# Reading a nanobody's interface with a DUF4160 protein

The target is a DUF4160 domain-containing protein from Cyanophyceae, possibly one domain of it: MVTVFKQDGLSFRVFPNDHLPSHVHVFKAGGEARIEIAGKDGKAHAITNNGLNRKDLAKAVALVQENQALLLQKWSEYHGEIH

The starting binder is a nanobody (VHH) of 119 residues: QVQLQESGGGLVQAGGSLRLSCAASGSTSRFLVNGWYRQAPGKLRELVAAISSSGTTHYADSVKGRFTISRDNAKNTVYLQMNSLKAEDTAVYYCNAIEFVEGRFVFYWGQGTQVTVSS

Here is the predicted structure of the unmutated complex.
Amino acid sequence: MVTVFKQDGLSFRVFPNDHLPSHVHVFKAGGEARIEIAGKDGKAHAITNNGLNRKDLAKAVALVQENQALLLQKWSEYHGEIH
Amino acid sequence: QVQLQESGGGLVQAGGSLRLSCAASGSTSRFLVNGWYRQAPGKLRELVAAISSSGTTHYADSVKGRFTISRDNAKNTVYLQMNSLKAEDTAVYYCNAIEFVEGRFVFYWGQGTQVTVSS
Repeated sequence: MVTVFKQDGLSFRVFPNDHLPSHVHVFKAGGEARIEIAGKDGKAHAITNNGLNRKDLAKAVALVQENQALLLQKWSEYHGEIH
Repeated sequence: QVQLQESGGGLVQAGGSLRLSCAASGSTSRFLVNGWYRQAPGKLRELVAAISSSGTTHYADSVKGRFTISRDNAKNTVYLQMNSLKAEDTAVYYCNAIEFVEGRFVFYWGQGTQVTVSS
């Protein structure tokens, strides 16, 4: 597992051995959401939410969208074909 | 099918500039993200810069303010403008691309181009 970045009390983590779709785990104070990094429309979407409030979830989705290039690259380092 | 080819590397003095290019061929050209990595001898490959299909960008802290990633859709080419180069920027630079095809992500890598910064 890698913590890719932290912001506003949210921790954005990529795990090895995760399955498609590409997603990031977002943690805050014992809560967790899983957010698809790039859906078919090219946008971030919440997949699950277990304990984030509405404000934090909306912020998490927005931050995933703003950092999509980084998150996809880090996800690919675990899950992508090399060469 | 899809091939990525880097160019623009070379020898440059510290403080100088280089522009790397990554041309894609044989592609349907719908990359979700393009990126540049670099690898110096004895070090792990590291992400330098990335640009998404929506145009959002990311830079490693070590290159912020000095490097700029951009894309020319008409030429199917991604660029890395490298200014104020330092000796620690010496590395082989690799471009990559991520595409979503038939419900899965497909990853492509170039062969690399050497950048050497002398003092």

The site of interest covers the target's helical residues between Gln65 and His79, with loop residues Leu20, Ser22, Gly42 and Gly80 to His83. The starting nanobody has no reliable placement on the target. All structures and binding changes here are computed predictions, not laboratory observations. Numbering runs sequentially along each chain rather than following an antibody scheme.

## 1. A50M and H58M

What do two methionines in CDR2, A50M and H58M, do? The design comes out behind in the prediction. Both add flexible, nonpolar side chains, but neither version docks convincingly, so contacts cannot explain the loss.

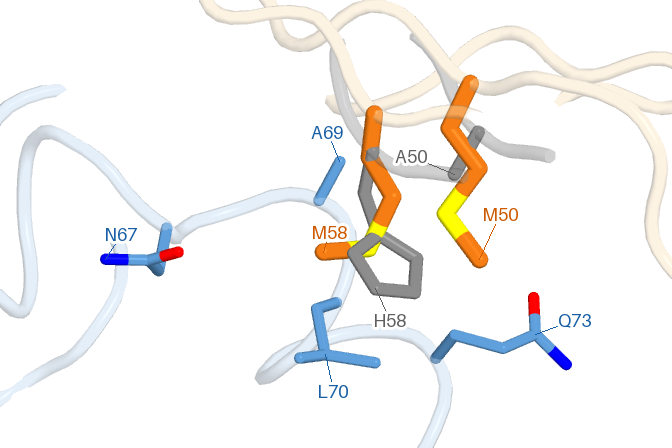
A50M and H58M near target Asn67, Ala69, Leu70 and Gln73, with old side chains gray, new ones orange and target residues blue. These views use one predicted model apiece and draw its polar contacts as dashes; the text counts only contacts that most of the models share.

## 2. I51F and F100M

What follows from I51F in CDR2 with F100M in CDR3? Predicted binding is about unchanged. Phe51 grazes the target's Ala69, and Met100 brushes its Ala38 and Gly39. Such glancing contacts probably bury little surface, and the starting design stays in place.

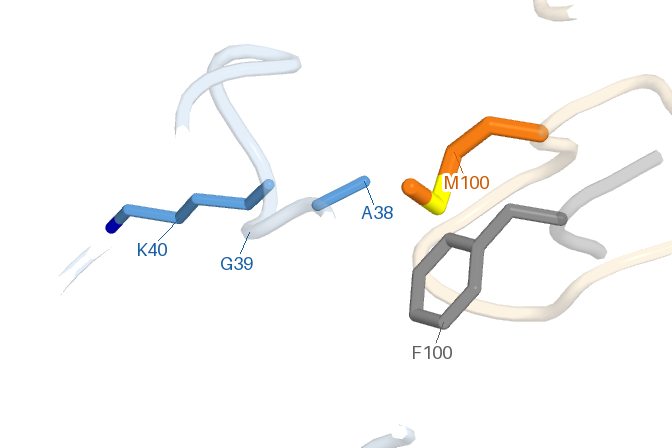
F100M with target Ala38, Gly39 and Lys40.

## 3. N34R and T56A

How does the nanobody fare with N34R in CDR1 and T56A in CDR2? It comes out roughly level in the prediction. One substitution adds a positive charge and the other removes a hydroxyl, yet the placement remains uncertain.

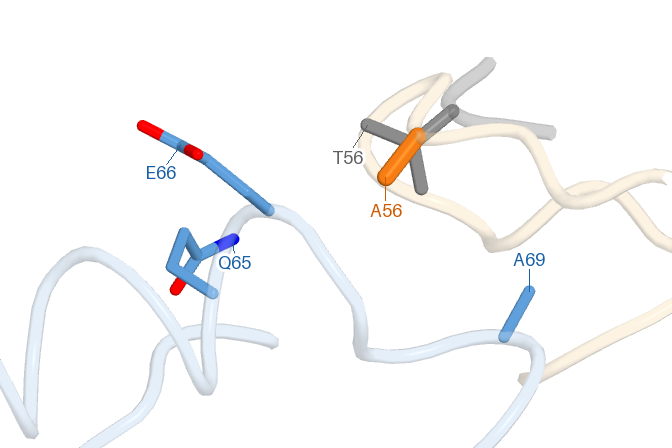
T56A with target Gln65, Glu66 and Ala69.

## 4. S52Y and F107R

What if S52Y adds a ring to CDR2 while F107R swaps one for a charge in CDR3? This is expected to be a weaker binder than the start. With no dependable model of either complex, the cause is unclear.

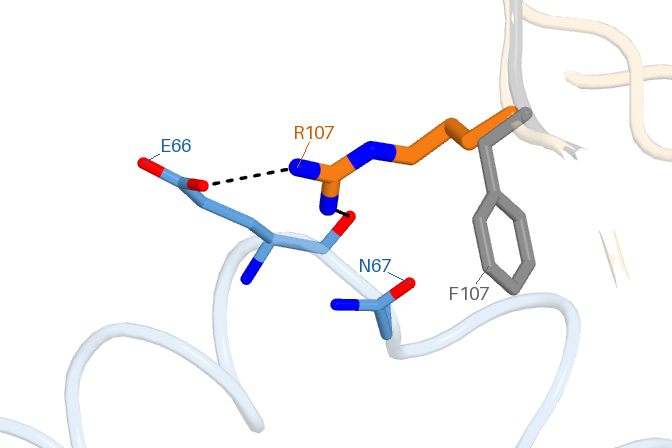
F107R with target Glu66 and Asn67, the old binder laid onto the new pose.

## 5. I98M and F105W

What is the effect of I98M and F105W in CDR3? There is essentially no predicted change. Both positions stay hydrophobic, one longer and one broader, and the nanobody still finds no definite position.

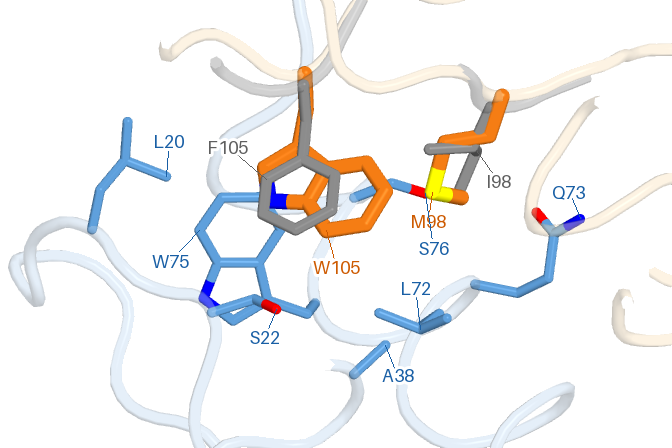
I98M and F105W with target residues including Leu20, Ser22, Trp75 and Ser76.

## 6. S52G, S54N, H58R and F107Q

How do S52G, S54N and H58R in CDR2 combine with F107Q in CDR3? They give a predicted loss. The binding arrangement is still unresolved, so no contact accounts for it, and the start remains the best design so far.

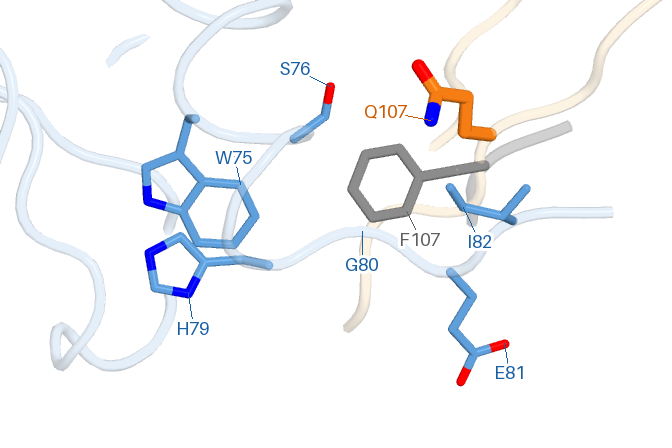
F107Q with target Trp75, Ser76 and His79 to Ile82.

## 7. T56N and F107M

What happens with T56N in CDR2 and F107M in CDR3? The result is a large predicted gain, and both substitutions are carried forward.

The nanobody now has a defined placement. Asn56 hydrogen-bonds to the backbone of target Gln65. Met107 rests against target Ser76, while its main chain hydrogen-bonds to that of target Glu81 and His83. Asparagine's amide suits exposed backbone groups, and flexible methionine may fit beside the helix more easily than a rigid ring. Since they arrive together, neither can take the credit alone.

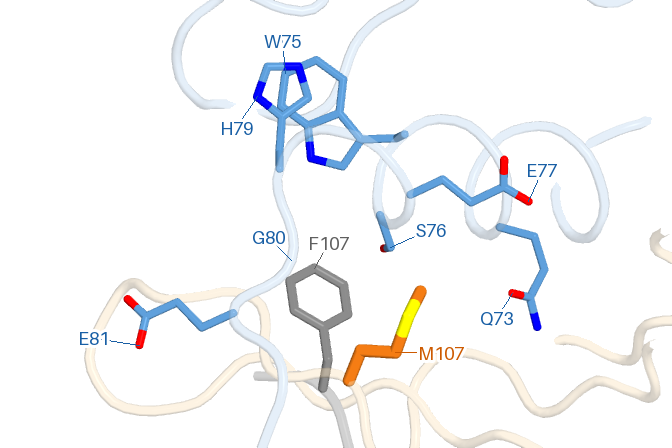
F107M with target residues including Trp75, Ser76, Glu77 and Glu81.

## 8. V33I, S54T, F100M and F105V

Where do V33I in CDR1, S54T in CDR2, and F100M and F105V in CDR3 lead? The design falls far behind the best design so far in the prediction.

Ile33 keeps valine's contacts with target Ala69, Leu72 and Gln73. Thr54, however, only skims target Gln68, which serine hydrogen-bonded, and Met100 lets go of target Leu20. Val105 retains the backbone bond to target Glu81 but trades packing on the target's Leu20, Ser22 and Trp75 for Gly80. Losing two rings from this largely hydrophobic patch plausibly contributes.

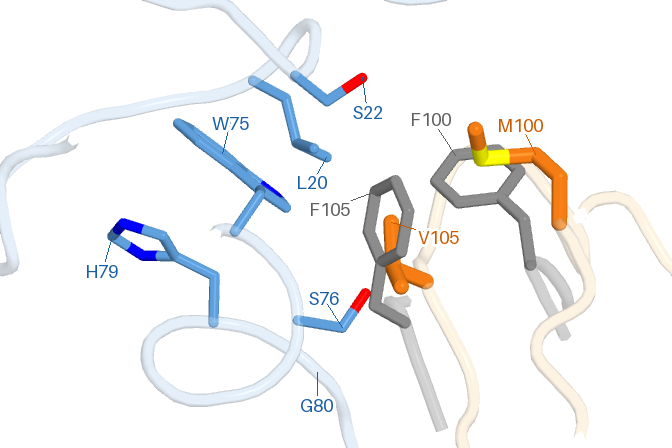
F105V and F100M with target residues including Leu20, Ser22, Trp75 and Gly80.

## 9. I98H and M107Q

What comes of making CDR3 more polar with I98H and M107Q? A much weaker binder is expected.

Ile98 lay against target Gln73 and Ser76, whereas His98 touches only Ser76 and hydrogen-bonds to it. Gln107 keeps the main-chain pairing, bonds to the backbone of target Ser76 and Gly80, and packs against Gly80 and Ile82. The binder's Phe105 shifts from target Leu20 and Ser22 toward Ser76 and Gly80, and its Arg104 stops packing against target Glu81. The new hydrogen bonds may not repay the disturbed packing and the cost of shedding water.

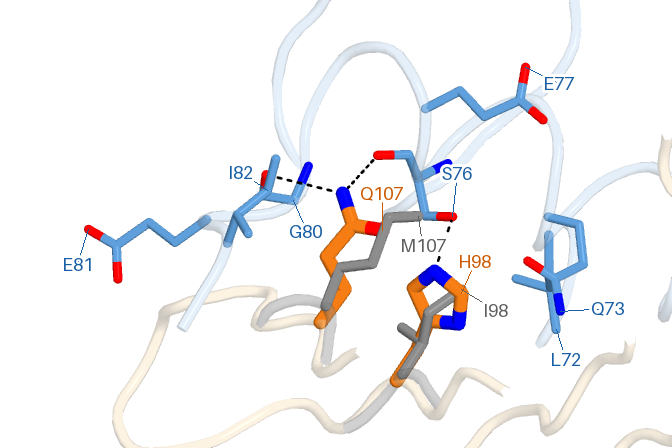
M107Q and I98H with target residues including Gln73, Ser76, Gly80 and Ile82.

## 10. F100H and R104W

How does CDR3 respond to F100H and R104W? The prediction puts this design behind. Phe100 sat against target Leu20, and Arg104 formed a salt bridge with target Glu81. His100 and Trp104 each merely graze Leu20. A nonpolar contact and a charge pair disappear together, and either could matter.

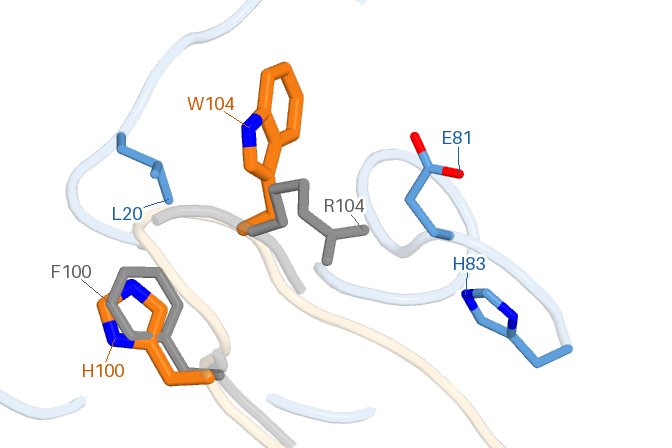
R104W and F100H with target Leu20, Glu81 and His83.

## 11. H58Y and V106I

What do H58Y in CDR2 and V106I in CDR3 bring? The pair comes out ahead in the prediction and joins the best design so far.

The partners are unchanged: position 58 meets target Leu70, and position 106 meets target His83. Somewhat larger side chains may cover these surfaces better, though the contacts alone do not explain the gain.

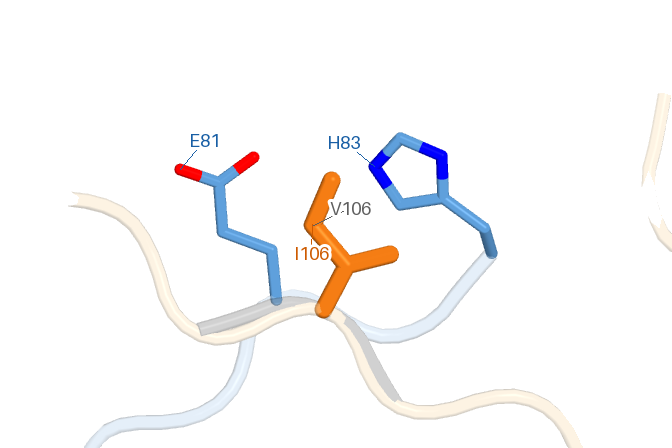
V106I with target Glu81 and His83.

## 12. I51P, N96Q, I98G and M107G

What results from I51P in CDR2 with N96Q, I98G and M107G in CDR3? The predicted loss is large, and the placement becomes unreliable.

Ile51 hardly touched target Ala69, but Asn96 hydrogen-bonded to target Gln73, and Ile98 and Met107 both leaned on target Ser76. The glycines remove that packing and may loosen the loop, while proline could distort CDR2.

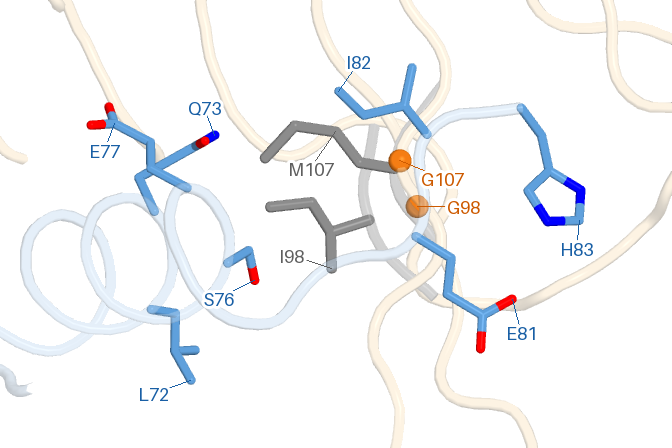
M107G and I98G with target residues including Gln73, Ser76 and Glu81, the variant laid onto the earlier design's pose.

## 13. N96S and M107N

How do the shorter CDR3 side chains of N96S and M107N perform? This design is expected to be a far weaker binder.

Ser96 loses the hydrogen bond to target Gln73, probably for lack of reach. Asn107 keeps the main-chain pairing and touches target Ile82, but replaces packing on target Ser76 with a bond to its backbone. The binder's Val33 and Tyr37 also stop packing against target Leu72 and Gln73, respectively, suggesting a looser fit along the helix.

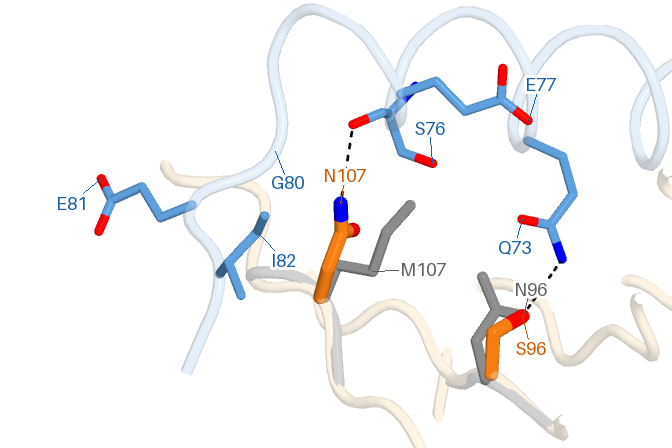
M107N and N96S with target residues including Gln73, Ser76 and Ile82.

## 14. Y58H and M107A

What if Y58H restores histidine in CDR2 while M107A trims CDR3? The design comes out far behind in the prediction.

His58 still meets target Leu70. Ala107 keeps its backbone bonds to target Glu81 and His83 but no longer packs against Ser76, and the binder's Ile98 parts from target Gln73. This loss exceeds the predicted gain that accompanied Tyr58, suggesting that methionine's side chain matters beyond the backbone pairing.

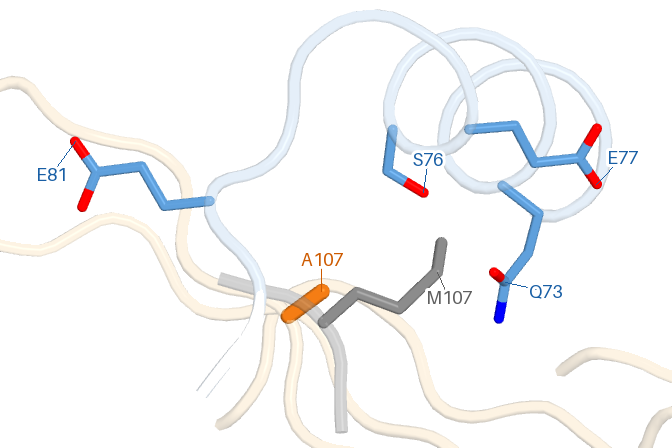
M107A with target Gln73, Ser76, Glu77 and Glu81.

## 15. S54N, T57I, I98V and G103N

What is the combined effect of S54N and T57I in CDR2 and I98V and G103N in CDR3? It is a predicted gain, and all four are kept.

Asn54 preserves serine's hydrogen bond to target Gln68 and adds one to the backbone of target Gly42. Val98 stays on target Ser76 but leaves Gln73, while the binder's Met107 picks up target Ile82. Position 57 has no lasting target contact before or after, and position 103 still only brushes target Leu20. The new contacts are plausible contributors, but no substitution is isolated.

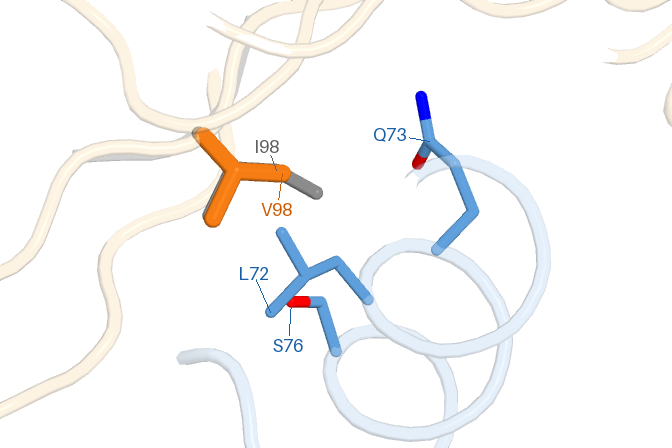
I98V with target Leu72, Gln73 and Ser76.

## 16. Y58D and F105L

What does replacing two rings, through Y58D in CDR2 and F105L in CDR3, do? It produces a large predicted loss.

Asp58 keeps contact with target Leu70, adds Asn67, and hydrogen-bonds to the backbone of Ala69 and Leu70, though burying a charge there may be costly. Leu105 holds target Trp75 and the backbone bond to Glu81 but loses Leu20 and Ser22. Like valine, it seems too small to span the patch.

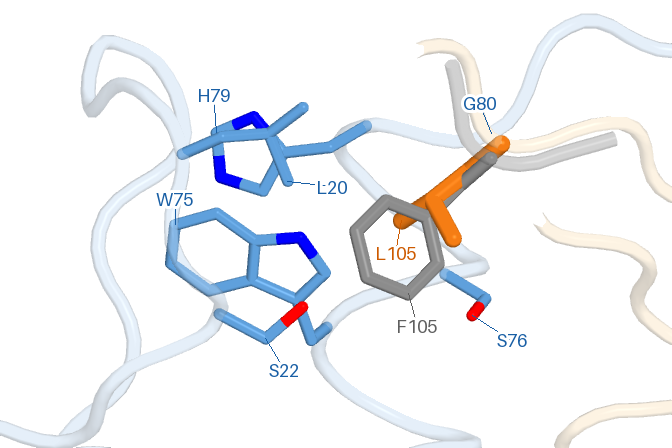
F105L with target residues including Leu20, Ser22 and Trp75.

## 17. N96L and F105D

What happens when N96L and F105D change polarity in opposite directions within CDR3? A much weaker binder is expected, with no trustworthy placement. Leucine cannot make asparagine's hydrogen bond to target Gln73. Aspartate brings a charge to where phenylalanine covered target Leu20, Ser22 and Trp75. Either change could undermine the interface.

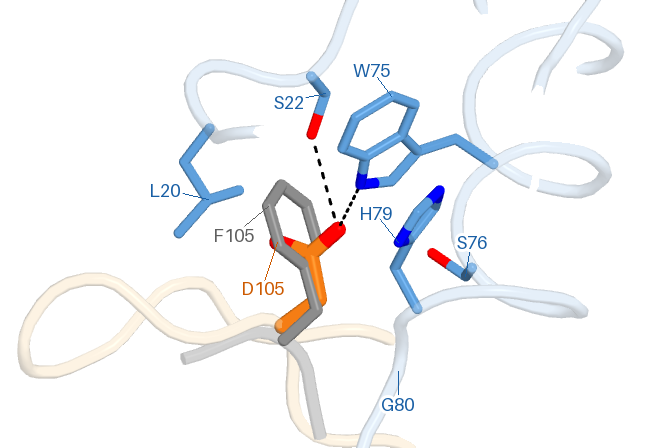
F105D with target residues including Leu20, Ser22 and Trp75.

## The best design overall

Design 15 is the best, carrying S54N, T56N, T57I, H58Y, I98V, G103N, V106I and F107M. It comes out far ahead of the start in the prediction, with a confidently modelled interface.

Its sequence is: QVQLQESGGGLVQAGGSLRLSCAASGSTSRFLVNGWYRQAPGKLRELVAAISSNGNIYYADSVKGRFTISRDNAKNTVYLQMNSLKAEDTAVYYCNAVEFVENRFIMYWGQGTQVTVSS

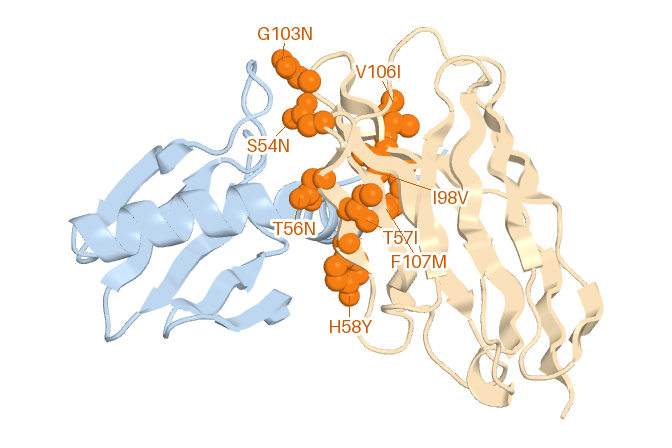
The whole final complex, with the target pale blue, the binder pale orange and side chains that differ from the start as orange spheres.

## What this target wants from a binder

The predictions favor a CDR3 that pairs its backbone, at positions 105 and 107, with target Glu81 and His83, and supports that pairing with nonpolar side chains. Flexible Met107 lies against target Ser76, Glu77 and Ile82, and aromatic Phe105 spans target Leu20, Ser22 and Trp75. Around them, Phe100 covers target Leu20, compact Val98 meets Ser76, Ile106 and Tyr108 flank His83, and positively charged Arg104 pairs with Glu81.

Along the helical face, the predictions favor well-placed polar groups. The binder's Ser52 and Asn54 hydrogen-bond to target Gln68, and Asn54 also reaches the backbone of Gly42. In the final model, binder Asn56 bonds to the backbone of target Glu66, Gln68 and Ala69. Binder Asn96 and framework Tyr37 bond to target Gln73, with Tyr37 also engaging Glu77. The binder's Val33, Leu47 and Ala50 supply nonpolar packing, and its Tyr58 covers target Leu70.

Because substitutions always come in groups, individual preferences remain inferences. The predictions nevertheless argue against small or polar residues at 107, losing the rings at 100 and 105, giving up Arg104 or Asn96, and trading nonpolar packing for extra hydrogen bonds.